Point mutations in an antibody Fv modelled against the reductase component of 4-hydroxyphenylacetate 3-monooxygenase

Target sequence: MHDDPHFSKHYRDAMAHYAGHVQIVTTASGGVMRGVTATAACSVSDAPPTVLACVNRMNEHNAIFEESGNFALNTLAAHHRPLADAFAGFTGLSAEERFAMAEWEVEASGAPVLADALASFDCRLVEAKAMTTHWILIGEVVSVKMSAPGEALLYYRRGYHYLS

Starting Fv: VH: QVHLQQSGAELLRPGTSVKMSCKASGYNFNVYWIGWTKQRPGHGLEWIGDIFPMFGITNYNEKFKGKATLTADKSSSTAYMQFSSLTSEDSAIYYCARHQRSIVLPDYDYYWGQGTSVTVSS VL: DIILTQDELSNPVTSGESVSISCRSSKSFVYPSANKRVNWFLQRPGQSPQLLIYLVSNRASGVSDRFSGSGSGTDFTLEISRVKAEDVGVYYCQQQYLNLITFGGGTKLEIK

Co-folded model of the target and the binder:
Amino acid sequence: MHDDPHFSKHYRDAMAHYAGHVQIVTTASGGVMRGVTATAACSVSDAPPTVLACVNRMNEHNAIFEESGNFALNTLAAHHRPLADAFAGFTGLSAEERFAMAEWEVEASGAPVLADALASFDCRLVEAKAMTTHWILIGEVVSVKMSAPGEALLYYRRGYHYLS
Amino acid sequence: QVHLQQSGAELLRPGTSVKMSCKASGYNFNVYWIGWTKQRPGHGLEWIGDIFPMFGITNYNEKFKGKATLTADKSSSTAYMQFSSLTSEDSAIYYCARHQRSIVLPDYDYYWGQGTSVTVSS
Amino acid sequence: DIILTQDELSNPVTSGESVSISCRSSKSFVYPSANKRVNWFLQRPGQSPQLLIYLVSNRASGVSDRFSGSGSGTDFTLEISRVKAEDVGVYYCQQQYLNLITFGGGTKLEIK
């Protein structure tokens, strides 16, 4: 189905005003790792601790997010800007090369967790709901990690910003 | 066939600066960390910092901030370390090494250069 | 700051015997994965360092099974069984945490 191109553009222009904390959403299964830069993530509940993230299901490399049973939200600081670009696909690096840029480890779920993220939410996958072009990944948080406070990396009006 | 070839020995006067090199071959230089380590005669290893060449991301031991400057030239696959305001305490062998920071990646490899000897005469 | 303390061996070791080399970190981290970023290196006389053990207990490629690593929390150990002349040198532990790397002071192994 083709959308009205004028309305789709208007929608994207409006969404550019929606400031988001930049995340890397990560998963792993069978020795294969995947991560994607995203801002479409939020808390669902604290009882039990539950988050969601949206990943593009039209990209065949993202099929692992449905299959793995895990994911992590890795909340980025200002100094993670090169990492955000790499995991957004702007650099042409392979998945292994992207994961080489920083300190990644595993906690409870098997998902890669960024050691110096401002916060990380390590999740067991509850559901991967197919919705148009994306999965809504719903995760029960099974481990949380926090680093020292730092400037948050935000995305607003199509550019990076810092909040302290 | 990973190989790190470091620049030759340096004899320098106090108060000057030095820039030493570490030329990499046998792998994709841009996407692996190059660390630098100091070893004074009769002393142990002391980490200075490292660099991820693709983006110039650096980490420094606090002791060497403002003293050491790490850079990389992607076109020549060469990492550099510059030391400023040399003193006799800077007389040491300096090693570069390719290393891994991420524990989720396959088998951990560490490849060392042969070292660069720096002597600072009084 | 992390400080890694390595004890000195009091005497040269007899060839064919076993030796334990200790490494103690000044910090124990809340997250268990952070305590596992400990490596061991050997520097033979006149040579660059060589990786022996990574992530506490994993042998690097080509390293003899006479070398083994263990530990948790703040206390880490390198075991060398059936010590040979080629094992002479200085052994360093290394810990990595949150973008920083620290080496221990080194432990010299000598054979009588």

The site centred on target residues E96 to E107, a helix running into a loop, flanked by P82, T91, L93, M33, D116, K145 and M146. Antibody residues carry H: (heavy) or L: (light) and are numbered sequentially along each chain; unprefixed residues belong to the target. All structures and effects on binding were computed from predicted complexes, not measured.

The first mutant, H:F52->Y/H:I103->V, altered a CDR-H2 ring lying against A100 and M101 and a CDR-H3 residue that touched E105 and paired backbones with W104. It severely underperformed the starting design in silico. No reliable binding mode emerged. The added hydroxyl may have suited its nonpolar surroundings poorly, but the two effects could not be separated.

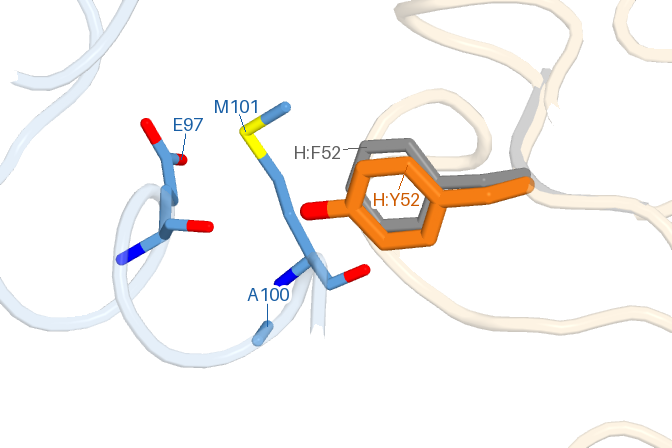
H:F52->Y, overlaid on the earlier pose near E97, A100 and M101, with the old side chain gray, the new one orange and target residues blue. Only one of the repeated predictions is pictured each time, with dashes for its possible hydrogen bonds; some don't hold up in repeat predictions, and the text doesn't count them.

L:P32->R replaced a CDR-L1 proline that had no consistent target contact. The mutation was predicted to diminish binding. Arginine reached K145 and hydrogen-bonded to the M146 backbone, but neighbouring L:S33 lost its bond to E107. Proline may have held the loop in shape, and a positive charge beside K145 may have been unfavourable.

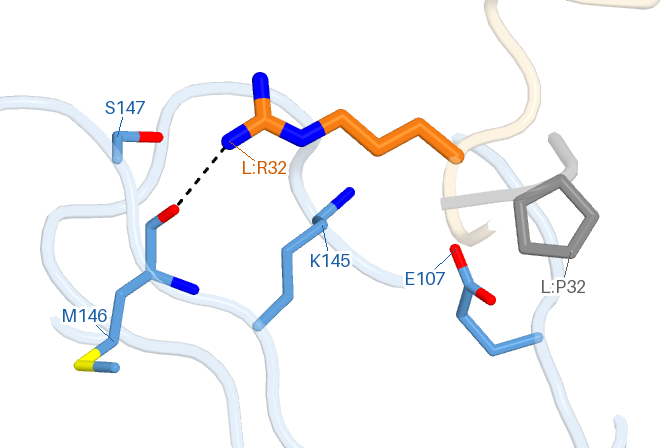
L:P32->R with E107, K145, M146 and S147.

H:R101->T removed a CDR-H3 arginine that lay along E103 and formed a salt bridge with it. This was predicted to be highly damaging, and the mutant could not be placed with confidence. Short, neutral threonine presumably could neither reach the carboxylate nor offset its charge.

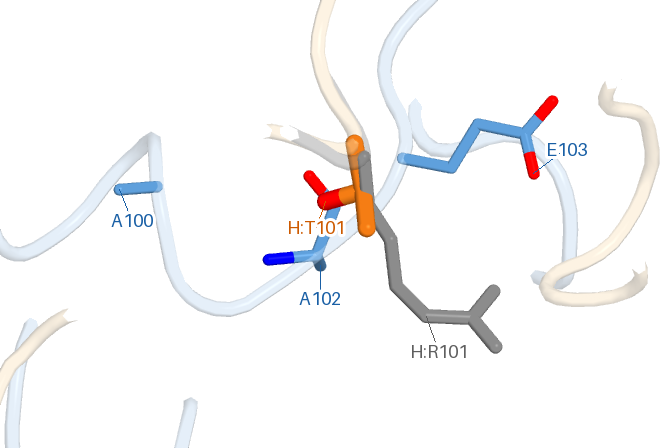
H:R101->T with A100, A102 and E103.

In H:F55->Y/L:L100->I, the original CDR-H2 phenylalanine touched P82, T91, L93 and M101, while the CDR-L3 leucine had no steady contact. The pair outperformed the starting design in silico and became the running best. Tyrosine kept P82, T91 and M101 but left L93, and isoleucine likewise stayed off the target. The contacts did not explain the gain.

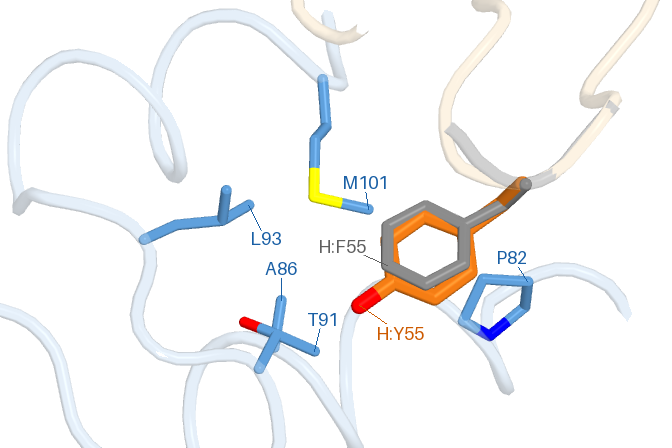
H:F55->Y with P82, A86, T91, L93 and M101.

H:I103->T exchanged the isoleucine that touched E105 and paired with the W104 backbone. It was predicted to boost binding and was carried forward. Threonine gave up the E105 contact, kept the backbone pairing and added a side-chain hydrogen bond to the W104 backbone. Its hydroxyl probably reinforced the pairing while preserving isoleucine's branched shape.

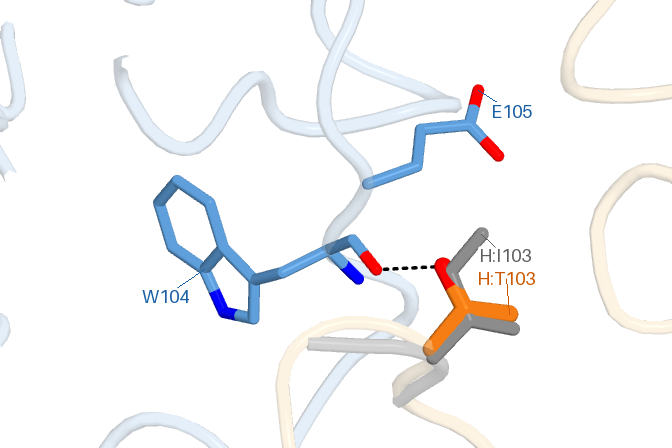
H:I103->T with W104 and E105.

H:W33->Y/H:V104->L changed a CDR-H1 tryptophan that rested on M101 and bonded to the A100 backbone, along with a CDR-H3 valine set against M33, W104 and E105. The mutant fell far below the running best in silico. Tyrosine bonded to the M101 backbone instead, and leucine extended to P112. L:R37 gained a bond to the W104 backbone, but H:S102 lost its bond to the F99 backbone. Either the altered ring or crowding by leucine could have shifted CDR-H3.

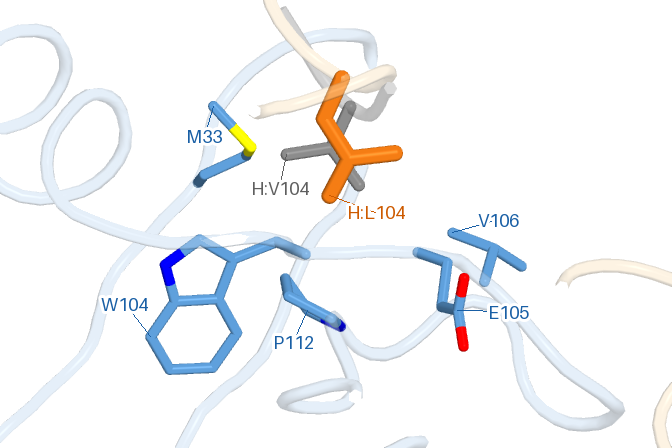
H:V104->L with M33, W104, E105, V106 and P112.

H:T103->K/L:L98->G replaced the threonine bonded to W104 and a CDR-L3 leucine then touching A115 and D116. A steep drop in binding was predicted, with no dependable model of the complex. Lysine could not be expected to mimic the short hydroxyl bond, and glycine may have loosened CDR-L3; either could have been responsible.

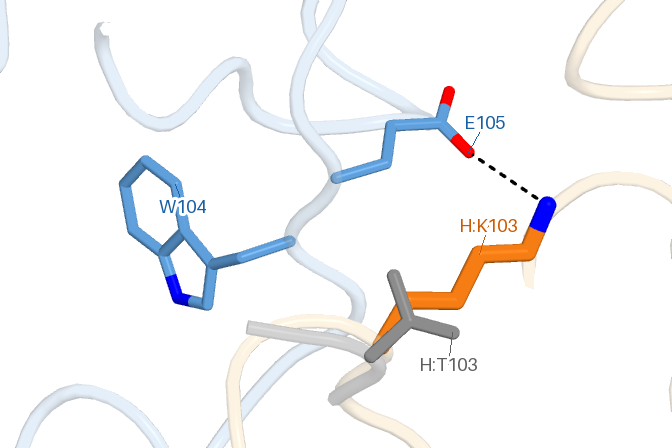
H:T103->K with W104 and E105.

H:V104->L/L:S33->G combined mutation of the valine against M33, W104 and E105 with removal of a CDR-L1 serine that hydrogen-bonded to E105 and E107. The combination was predicted to be strongly damaging. Glycine made no steady contact, while leucine spread to V106 and P112. New bonds from L:Y31 to E105 and L:R37 to W104 accompanied the loss of the L:Y31 bond to M146 and of both H:S102 and H:L105 contacts with F99. Both H:L104 mutants thus lost the H:S102 bond, suggesting that leucine displaced the loop, although it was never tested alone.

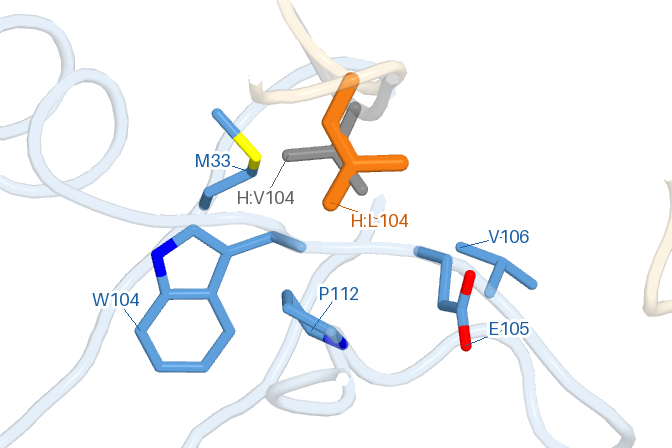
H:V104->L with M33, W104, E105, V106 and P112.

H:V31->N/H:F52->I involved a CDR-H1 valine touching E97 and the ring over A100 and M101. This mutant underperformed badly in silico, and its orientation on the target was uncertain. Both mutants lacking H:F52 had now fared poorly, consistent with a need for a flat, wholly nonpolar ring, though each carried another mutation.

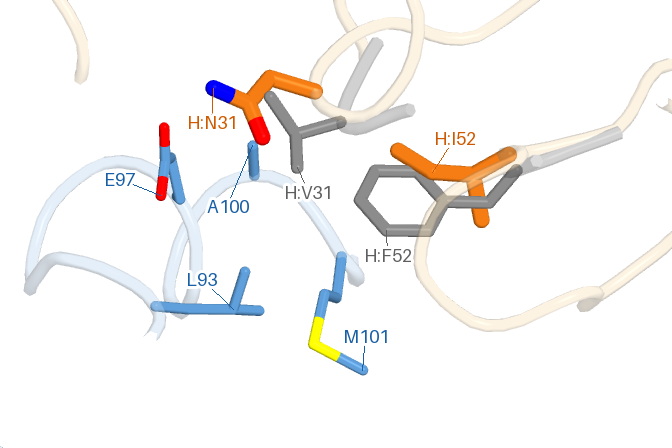
H:V31->N/H:F52->I, overlaid on the earlier pose near L93, E97, A100 and M101.

H:Y55->F reverted the tyrosine contacting P82, T91 and M101 while leaving L:I100 in place. Predicted binding diminished, even though phenylalanine regained L93 and L:R37 bonded to the W104 backbone. This isolated a benefit of tyrosine. Its hydroxyl made no identified bond to the target, but may have suited a partly exposed position.

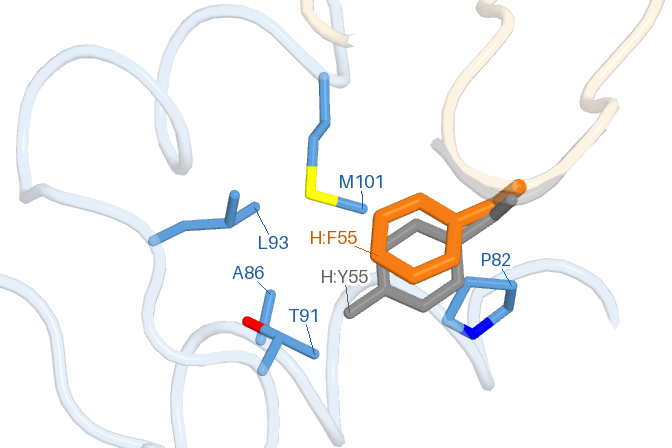
H:Y55->F with P82, A86, T91, L93 and M101.

H:V31->F/H:M54->Y put rings in place of the valine touching E97 and a CDR-H2 methionine that only grazed L93. The pair was predicted to be advantageous and became the running best. Both rings settled against L93, and phenylalanine retained E97, although H:I57 lost contact with P82. Better burial of the hydrophobic L93 was the likely reason, with each ring's share unresolved.

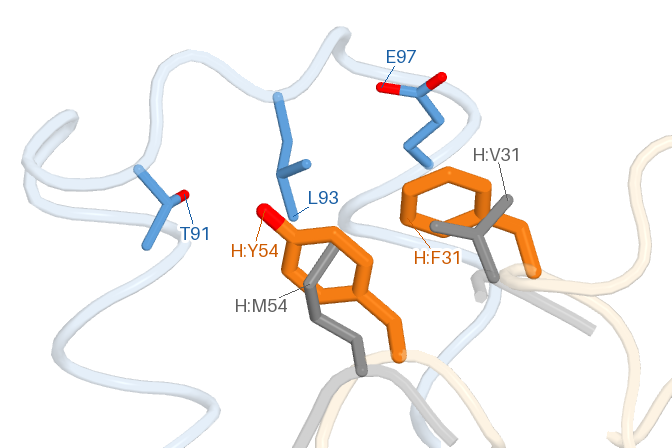
H:V31->F/H:M54->Y with T91, L93 and E97.

H:S102->T/L:L98->N altered the CDR-H3 serine bonded to the F99 backbone and the leucine resting against D116. The mutant underperformed the running best in silico. Threonine leaned on W104 and bonded to its backbone instead, H:L105 picked up M33, and asparagine made no lasting contact. Losing the F99 bond or the D116 contact may have outweighed these additions.

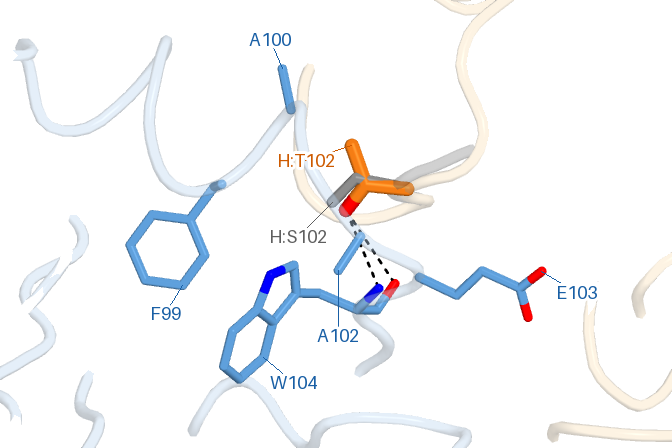
H:S102->T with F99, A100, A102, E103 and W104.

H:L105->Y/L:Y31->M replaced a CDR-H3 leucine nestled among E96, F99 and A100 and a CDR-L1 tyrosine that lay along K145 and bonded to the M146 backbone. These mutations were predicted to diminish binding sharply, and no trustworthy arrangement was found. Tyrosine may have been too bulky against the helix, while methionine lacked the hydroxyl for the M146 bond.

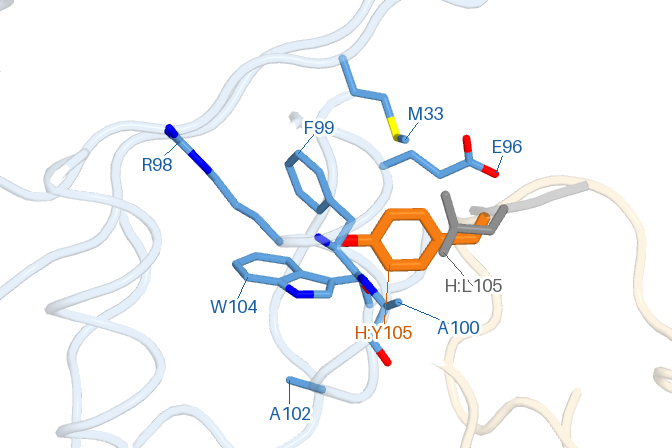
H:L105->Y, overlaid on the earlier pose near M33, E96, F99, A100 and W104.

L:L98->T changed only the leucine against D116. The predicted damage was large. Threonine merely brushed E103, and adjacent L:N99 lost its hydrogen bonds to both E103 and D116. Together with the glycine and asparagine mutants, this suggested that leucine's nonpolar bulk helped to seat CDR-L3.

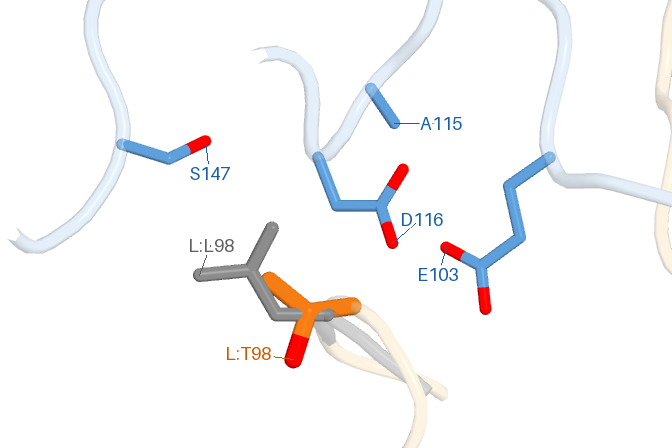
L:L98->T with E103, A115, D116 and S147.

The best design overall carried H:V31->F/H:M54->Y/H:F55->Y/H:I103->T/L:L100->I. It far outperformed the starting Fv in silico, and its interface was modelled with confidence.

Final Fv: VH: QVHLQQSGAELLRPGTSVKMSCKASGYNFNFYWIGWTKQRPGHGLEWIGDIFPYYGITNYNEKFKGKATLTADKSSSTAYMQFSSLTSEDSAIYYCARHQRSTVLPDYDYYWGQGTSVTVSS VL: DIILTQDELSNPVTSGESVSISCRSSKSFVYPSANKRVNWFLQRPGQSPQLLIYLVSNRASGVSDRFSGSGSGTDFTLEISRVKAEDVGVYYCQQQYLNIITFGGGTKLEIK

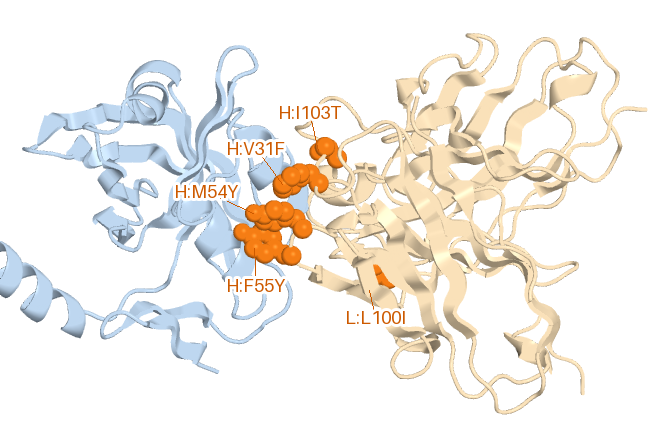
The whole final complex, with the target pale blue, the binder pale orange and side chains that differ from the start as orange spheres.

Overall, the predictions favored a binder that met this target's acidic loop with charged and polar groups. H:R101 paired with E103 and L:R37 with E105, supported by L:S33 at E105 and E107, L:Q96 at E103, and L:N99 at E103 and D116. Small hydroxyl residues suited the exposed backbone, H:S102 at F99 and H:T103 at W104. The more hydrophobic flank favored rings: H:W33 and H:F52 at A100 and M101, H:Y55 at P82, and H:F31 with H:Y54 at L93. H:V104, H:L105, L:L98 and L:Y31 completed the interface.

The clearest changes to avoid were loss of the H:R101 charge, a small polar residue at L:98, arginine in place of L:P32 and phenylalanine at H:55. Paired mutations also argued, less firmly, against enlarging H:S102, H:V104 or H:L105, placing lysine at H:103, or replacing H:W33, H:F52, L:Y31 or L:S33. New contacts were generally not predicted to help when they cost established hydrogen bonds.